Engineer: The target is 4-hydroxy-tetrahydrodipicolinate reductase from Bacillota: MAKHRVVMVGASGKMGRQIIKGLSQYEDMQIVGAVDVNHVGSDAGVLAGIPPLGVAVSDNLAQVLEETSPDVVIDFTFYEAARKNIPIALQHSVAVVAGTTGLSDEDLVGFARLAEQHNTSMFLAPNFSMGAVLMMKFAREAAKYYNQSEIIEYHNDRKVDSPSGTAIATARKMQREQQGGNEAAQNKAADPPARGGDFYGTRIHSVRLLSLVAHQEVLFAGVGELLTIRHDSFSRESFIPGIALAVRKVPTWKGLKVGLEEILD

The starting design is an 80-residue minibinder: MVIHIRQIKIPLKGGKFLEIFQIKREGEPPKYVLYVSEKDEKELEEKPAYASLDELEEVVDALFKKYGANDSDKIKFLID

Computed backbone of the complex, before any changes:
């Protein structure tokens, strides 16, 4: 069985190290290159806290692609670096799996153009957690039957944006199903400080505390009942199965696909 | 979040093309990004044009007038 040959861009970052460690446990995956501006020359396996892989971190993505001829580039860098790195991979006719947020519509169109021009593919998702995606899917289904709901999301004290993208996306999906509007959000004192923020008709409450990672619960109230749909992520390990799925699937199409939902069966 | 991107290239006079990209985010009306390009796309200093669905026909007509094209029948497939 041929292995998927993978180059990791952003290899020295927290997510990059986690991906190297996680994918190294998969029999159908092989890390063949590592790219970062930091830790050049270090072994990618050692950086990830596993035995050496014999793969040195390089700061030259194009050279790594030429030397290794990989099947897929994974890019979890910040959007400014991703705007530079992703075109390089696509121009080398290598498929891309990216987890970068903050990319504009113009960025996405540019990536789609390059993927077409170079007969390759790209997958982009803001969230690679299968559980988080399923939580949002199940919340959308529940929203067909409940018109009173709120969201509580919990993250580490260092997360500056509030509410989280996942919470906002969940509220948007729920709004599409709540035909009469969300009755809980209709209590309209001017922005009361303890009722959370109103997003798409749903109140979202943001908790920021040390030791939290990424957690969300969606509360649906009915007569005599409360339905709670909750997902807890305790570590970045929770993203690895979704990333592995994306690596397997991205060679099966041409062009750009966005959203983990698009590759779940 | 699911985003679908569709595109069409429409030939213009002088070996140029109008590229129209439809961006459809789940639950939102479509948005459009439009480029005028040449055979060698690096030779154009171009800024994309942006359009909503309601604006698309007007924006395309202006580009057809500026760069030379006959009609706008080709954009109908993006309105569906």
């Amino acid at each position: 069985m041929a292995k998927h040959r993978v180059v990791m861009v952003g290899a020295s970052g927290k997510m990059g190290r986690q991906i190297i460690k996680g994918l190294s446990q998969y029999e159908d995956m092989q890390i063949v290159g590592a790219v970062d501006v930091n830790h050049v020359g270090s072994d990618a396996g050692v950086l990830a806290g596993i035995p050496p892989l014999g793969v040195a971190v390089s700061d030259n993505l194009a050279q790594v692609l030429e030397e290794t001829s990989p099947d897929v580039v994974i890019d979890f860098t910040f959007y400014e670096a991703a705007r530079k790195n992703i075109p390089i991979a696509l121009q080398h006719s290598v498929a891309v799996v990216a987890g970068t947020t903050g990319l504009s519509d113009e960025d996405l169109v540019g990536f789609a153009r390059l993927a077409e021009q170079h007969n390759t593919s790209m997958f982009l998702a803001p969230n690679f957690s299968m559980g988080a995606v399923l939580m949002m899917k199940f919340a959308r289904e529940a929203a067909k039957y409940y018109n009173q709901s709120e969201i509580i999301e919990y993250h580490n004290d260092r997360k500056v944006d509030s509410p989280s993208g996942t919470a906002i996306a969940t509220a948007r999906k729920m709004q599409r199903e709540q035909q009469g509007g969300n009755e809980a959000a209709q209590n309209k004192a001017a922005d009361p400080p303890a009722r959370g923020g109103d997003f798409y008709g749903t109140r979202i409450h943001s908790v920021r505390l040390l030791s939290l990672v990424a957690h969300q619960e969606v509360l649906f109230a009915g007569v005599g009942e409360l339905l709670t749909i909750r997902h807890d992520s305790f570590s970045r390990e929770s993203f690895i199965p979704g990333i592995a799925l994306a690596v397997r699937k991205v060679p099966t199409w041409k062009g750009l696909k966005v959203g983990l939902e698009e590759i779940l069966d | 979040m699911v985003i679908h991107i569709r595109q069409i290239k429409i030939p213009l006079k002088g070996g140029k093309f109008l590229e129209i990209f439809q961006i459809k985010r789940e639950g939102e009306p479509p948005k459009y990004v439009l480029y005028v390009s040449e055979k060698d796309e690096k030779e154009l200093e171009e800024k994309p044009a942006y359009a909503s669905l309601d604006e698309l026909e007007e924006v395309v007509d202006a580009l057809f007038k500026k760069y030379g094209a006959n009609d706008s029948d080709k954009i109908k497939f993006l309105i569906d």

Where do they meet?

Analyst: Mainly along the target helix running from Asp105 to Gln117, which the binder's strands cover. Binder loops also reach the target's Val258 and a basic patch of Arg140, Lys173 and Arg176. All structures and binding effects here are computed predictions, not measurements.

Engineer: Is binding preserved when the binder carries Glu41→Gly?

Analyst: Preserved and improved, by prediction. Glu41, in a loop, hydrogen-bonds to the target's Gln117, whereas Gly41 bonds through its backbone to Arg113. The binder's Ile5 also gains packing on Ala112, and its Tyr50 on Glu106. Glycine's flexibility may let the loop settle differently. This mutant becomes the working design.

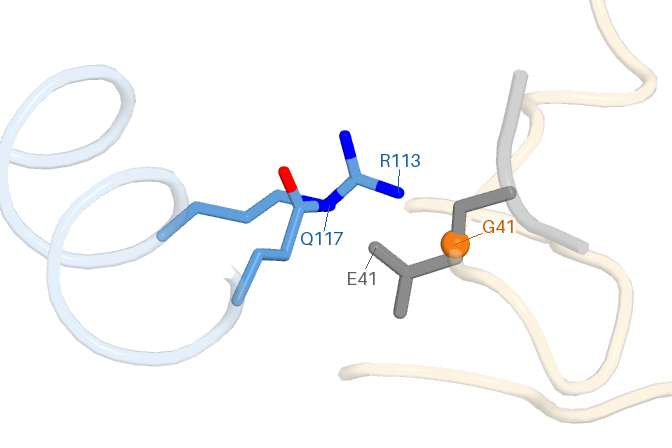
Glu41→Gly near Arg113 and Gln117, with the old binder overlaid on the new pose, the old side chain gray, the new residue orange and target residues blue. Here and below, any dashes link polar atoms that lie close in one sampled model; the discussion ignores those that don't recur across predictions.

Engineer: Would you class Gln7→Thr as affinity-enhancing, affinity-reducing or neutral?

Analyst: Affinity-reducing, as modelled. Gln7, on the first strand, only grazes the target's Glu116, and the shorter threonine makes no lasting contact. Lost reach may matter, though so faint a contact explains little. Gln7 stays.

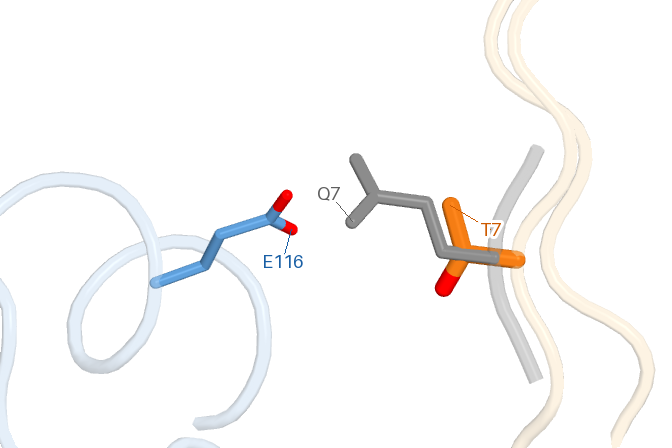
Gln7→Thr beside the target's Glu116.

Engineer: Claim: Glu43→Lys binds better than the working design. Agree?

Analyst: Disagree; it's predicted to bind worse. The binder's loop residue Glu43 forms a salt bridge with Arg113. Lysine still lies against that arginine but sets like charges together, the probable cause. Ile5 also loses the target's Leu256, and Tyr50 its packing on Glu106. Glu43 is kept.

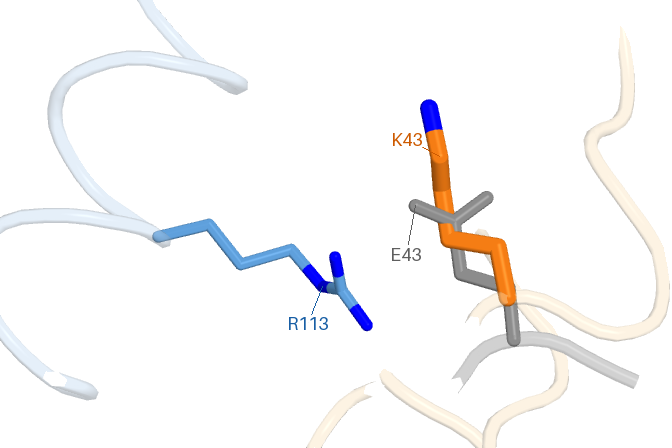
Glu43→Lys beside the target's Arg113.

Engineer: True or false: Ile3→Arg/Gln7→Phe would cost some binding.

Analyst: True, and the predicted loss is large. Ile3, in the binder's opening loop, rests on the target's Val258, while Gln7 skims Glu116. The mutant has no reliable pose, so its contacts can't be read. A charge beside nonpolar valine is suspect, but the two changes can't be separated, and neither is kept.

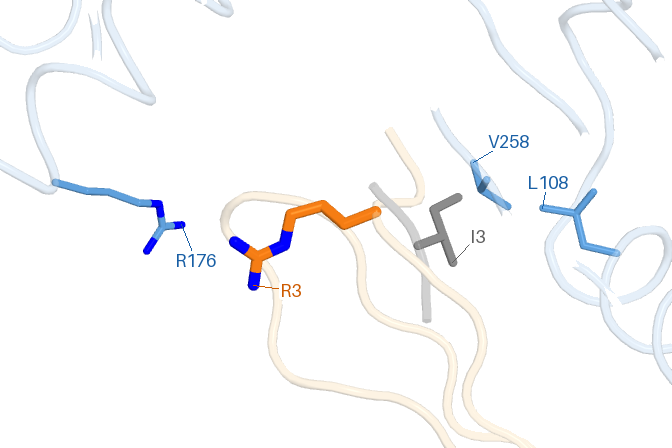
Ile3→Arg with the target's Leu108, Arg176 and Val258.

Engineer: Might Ile3→Val/Ser37→Thr bind more poorly?

Analyst: Yes, poorer binding is expected. Valine still meets Val258, and threonine, on the third strand, brushes the target's Arg113 just as serine does. The contacts don't explain the decline, and the working design stands.

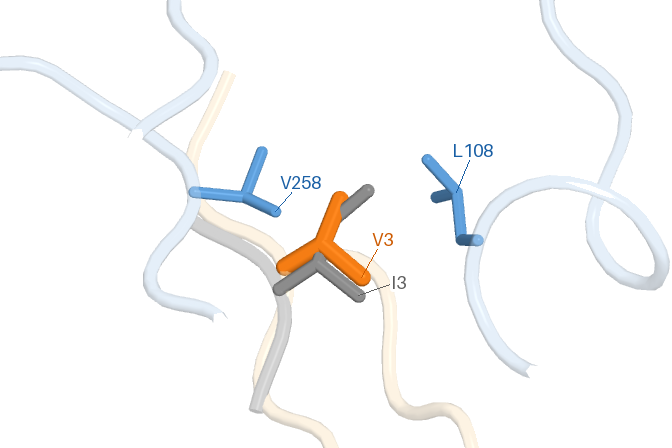
Ile3→Val with the target's Leu108 and Val258.

Engineer: What happens to predicted affinity with Ile3→Lys?

Analyst: It falls sharply. Isoleucine's fit against Val258 gives way to a complex with no dependable pose. This change comes alone, so position 3 is responsible. With arginine also in a strongly disfavored mutant, I infer that a long, positive side chain suits this nonpolar spot badly. Ile3 remains.

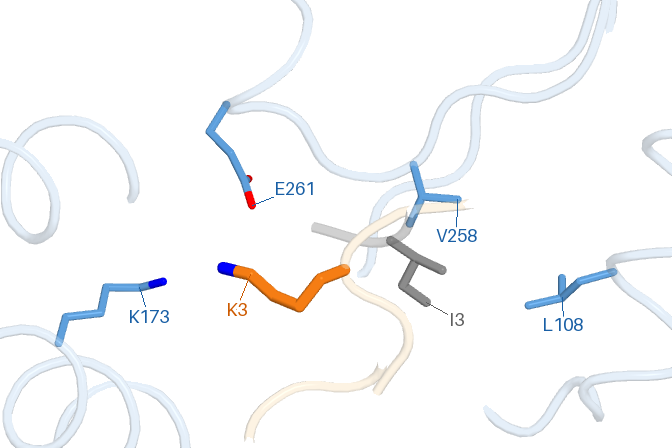
Ile3→Lys among the target's Leu108, Lys173, Val258 and Glu261.

Engineer: Is binding preserved with Met1→Tyr/Ile3→Tyr?

Analyst: No, it's predicted to be reduced. Tyr1 packs on the target's Pro126, which methionine only grazes, and Tyr3 reaches Leu108 as well as Val258. However, the binder's Val2 loses Glu262 and its Ile5 loses Leu256. The two rings may displace their neighbors, though either could be responsible. Both are dropped.

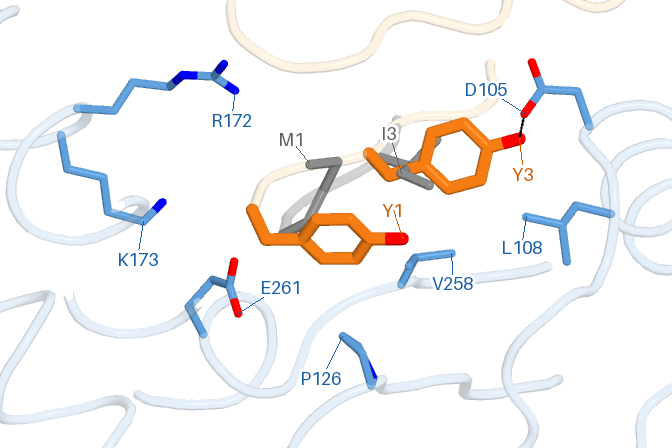
Met1→Tyr/Ile3→Tyr with target residues including Leu108, Pro126 and Val258.

Engineer: Is Met1→Gln enhancing, reducing or neutral?

Analyst: About neutral, by prediction. Both side chains lightly touch the target's Pro126, Val258 and Gly259, and glutamine gives up a faint contact with Glu261. The chain's tip seems to contribute little in this pose. Met1 stays.

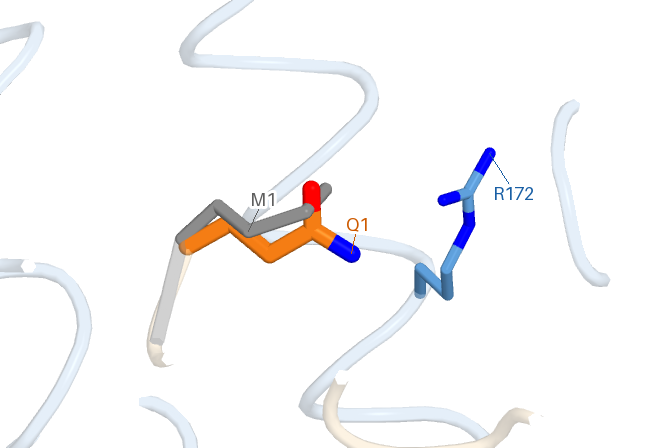
Met1→Gln near the target's Arg172.

Engineer: Claim: Val33→Phe is a better binder than the working design. Do you agree?

Analyst: Agree, it's modelled to bind better. On the third strand, Val33 reaches only the target's Val109, while phenylalanine covers Asp105 and Glu106 too. The binder's Ile23 also picks up Leu108. The broader coverage of the helix apparently outweighs losing Gly41's bond to Arg113 and Tyr50's packing on Glu106. Phe33 is carried forward.

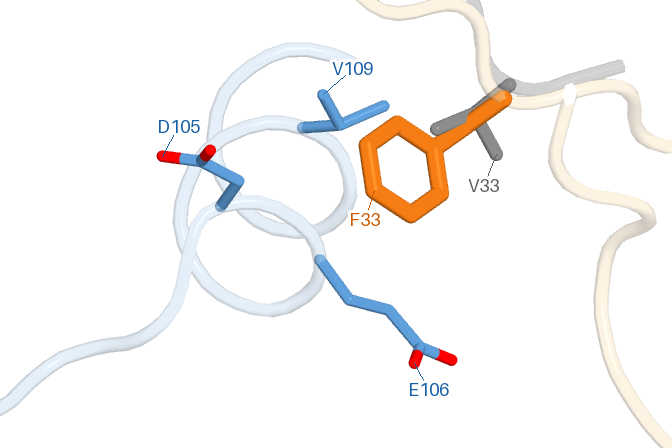
Val33→Phe with the target's Asp105, Glu106 and Val109.

Engineer: True or false: Ile3→Pro/Phe21→Tyr would give up some binding.

Analyst: False; a gain is predicted. Proline keeps the Val258 contact and may stiffen the loop. Tyr21, on the second strand, retains phenylalanine's packing on Val109 and Arg113, and its hydroxyl allows a hydrogen bond to Glu116. The binder's Met1 shifts from Pro126 to Arg172 and Lys173, and Val2 gains Val258, while Ile5 loses Leu256 and Glu26 its salt bridge to Lys173. Credit can't be divided, and both changes join the working design.

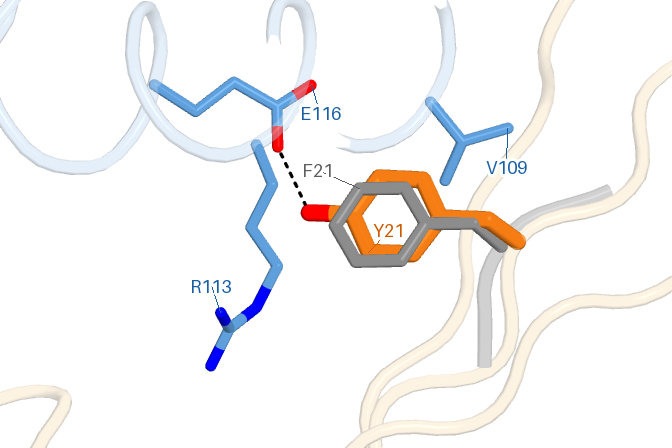
Phe21→Tyr with the target's Val109, Arg113 and Glu116.

Engineer: Might Glu19→Lys/Tyr21→Phe be expected to bind more poorly?

Analyst: Yes, far poorer binding is expected. Glu19, on the second strand, pairs with the target's Arg113; lysine abandons it for Glu116. Phe21 keeps its packing and adds Ala112, but cannot hydrogen-bond to Glu116. The binder's Lys9 also pairs with Glu116, and Ile5 trades Val109 for Leu256, so the new salt bridges evidently don't compensate. I suspect the charge reversal beside Arg113, but it isn't isolated. Neither change is kept.

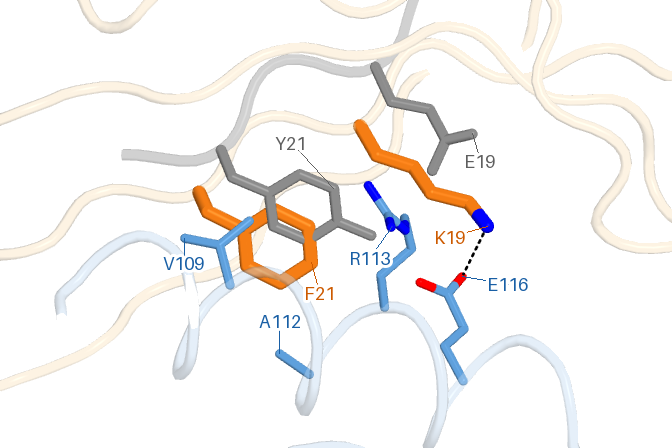
Glu19→Lys/Tyr21→Phe with the target's Val109, Ala112, Arg113 and Glu116.

Engineer: Describe the effect of Val2→Asp/Glu19→Asp on predicted affinity.

Analyst: It rises. In the opening loop, Val2 lies against the target's Val258 and Glu261, whereas Asp2 lies against Val258 and Gly259. Asp19 keeps the salt bridge to Arg113 and now packs on it too. The binder's Ser37 gains a hydrogen bond to that arginine, and Ile5 gains Ala112. The shorter acid may allow a snugger fit, though Asp2 could equally be responsible. Both are carried forward.

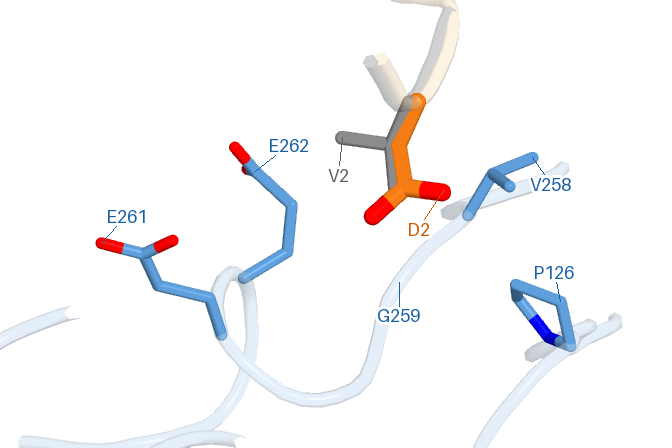
Val2→Asp with the target's Pro126, Val258, Gly259, Glu261 and Glu262.

Engineer: Does Pro3→Val/Glu43→Asp preserve binding?

Analyst: No, the prediction is weaker binding. Val3 still meets Val258, and Asp43 still pairs with Arg113. The binder's Asp2 leaves Val258 for salt bridges to Lys173 and Arg176, both of which Met1 loses. Removing proline may rearrange that loop unhelpfully, but the shorter acid at 43 could also contribute. The working design is unchanged.

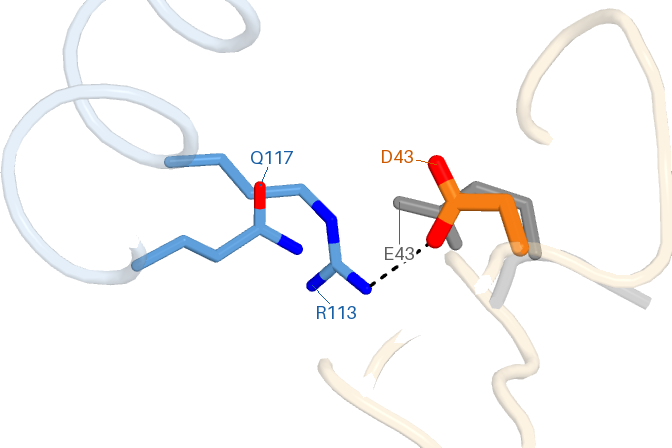
Glu43→Asp with the target's Arg113 and Gln117.

Engineer: How would you classify Glu43→Pro/Ala69→Gly?

Analyst: As affinity-reducing, by computation. Proline only skims Arg113 and Gln117, so the salt bridge is gone. Loop position 69 has no lasting target contact either way. Ile5 exchanges Val109 and Ala112 for Leu256, Met1 loses Arg176, and Gly41's backbone bonds to Gln117. Losing the acid is a plausible cause, consistent with Glu43→Lys, although glycine could affect the fold. Neither is adopted.

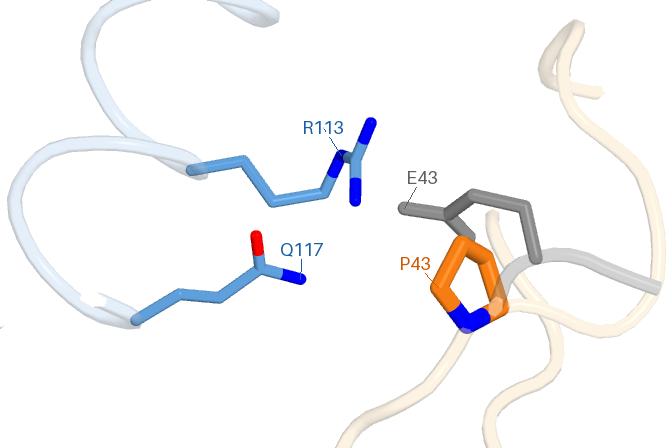
Glu43→Pro with the target's Arg113 and Gln117.

Engineer: Which design comes out best overall?

Analyst: The one carrying Val2→Asp/Ile3→Pro/Glu19→Asp/Phe21→Tyr/Val33→Phe/Glu41→Gly. It is predicted to bind far better than the start, with a confidently modelled interface.

Its sequence is: MDPHIRQIKIPLKGGKFLDIYQIKREGEPPKYFLYVSEKDGKELEEKPAYASLDELEEVVDALFKKYGANDSDKIKFLID

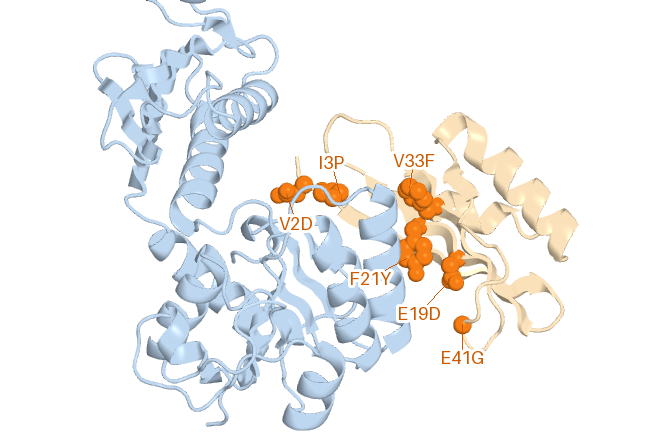
The whole final complex, with the target pale blue, the binder pale orange and the side chains that differ from the start as orange spheres.

Engineer: So what does this target want from a binder?

Analyst: The predictions favor nonpolar and aromatic cover over the target's Leu108, Val109 and Ala112, supplied by the binder's Ile5, Tyr21, Ile23, Phe33 and Tyr35. Phenylalanine at 33 and glycine at loop position 41 are each favored as single changes.

Around the target's Arg113, they favor acids at binder positions 19 and 43, supported by Ser37, with Tyr21 bonding to Glu116 nearby. At the edges, the binder's Arg25 and Lys31 pair with Asp105 and its Glu26 with Arg140, though no mutant tests them. Against Val258, the favored design places a compact, nonpolar proline at 3, next to Asp2.

They disfavor positive charge at position 3 or facing Arg113, and threonine at 7. Extra salt bridges or bulkier rings aren't enough in themselves, since mutants that gain them while losing established contacts can still be predicted to bind worse.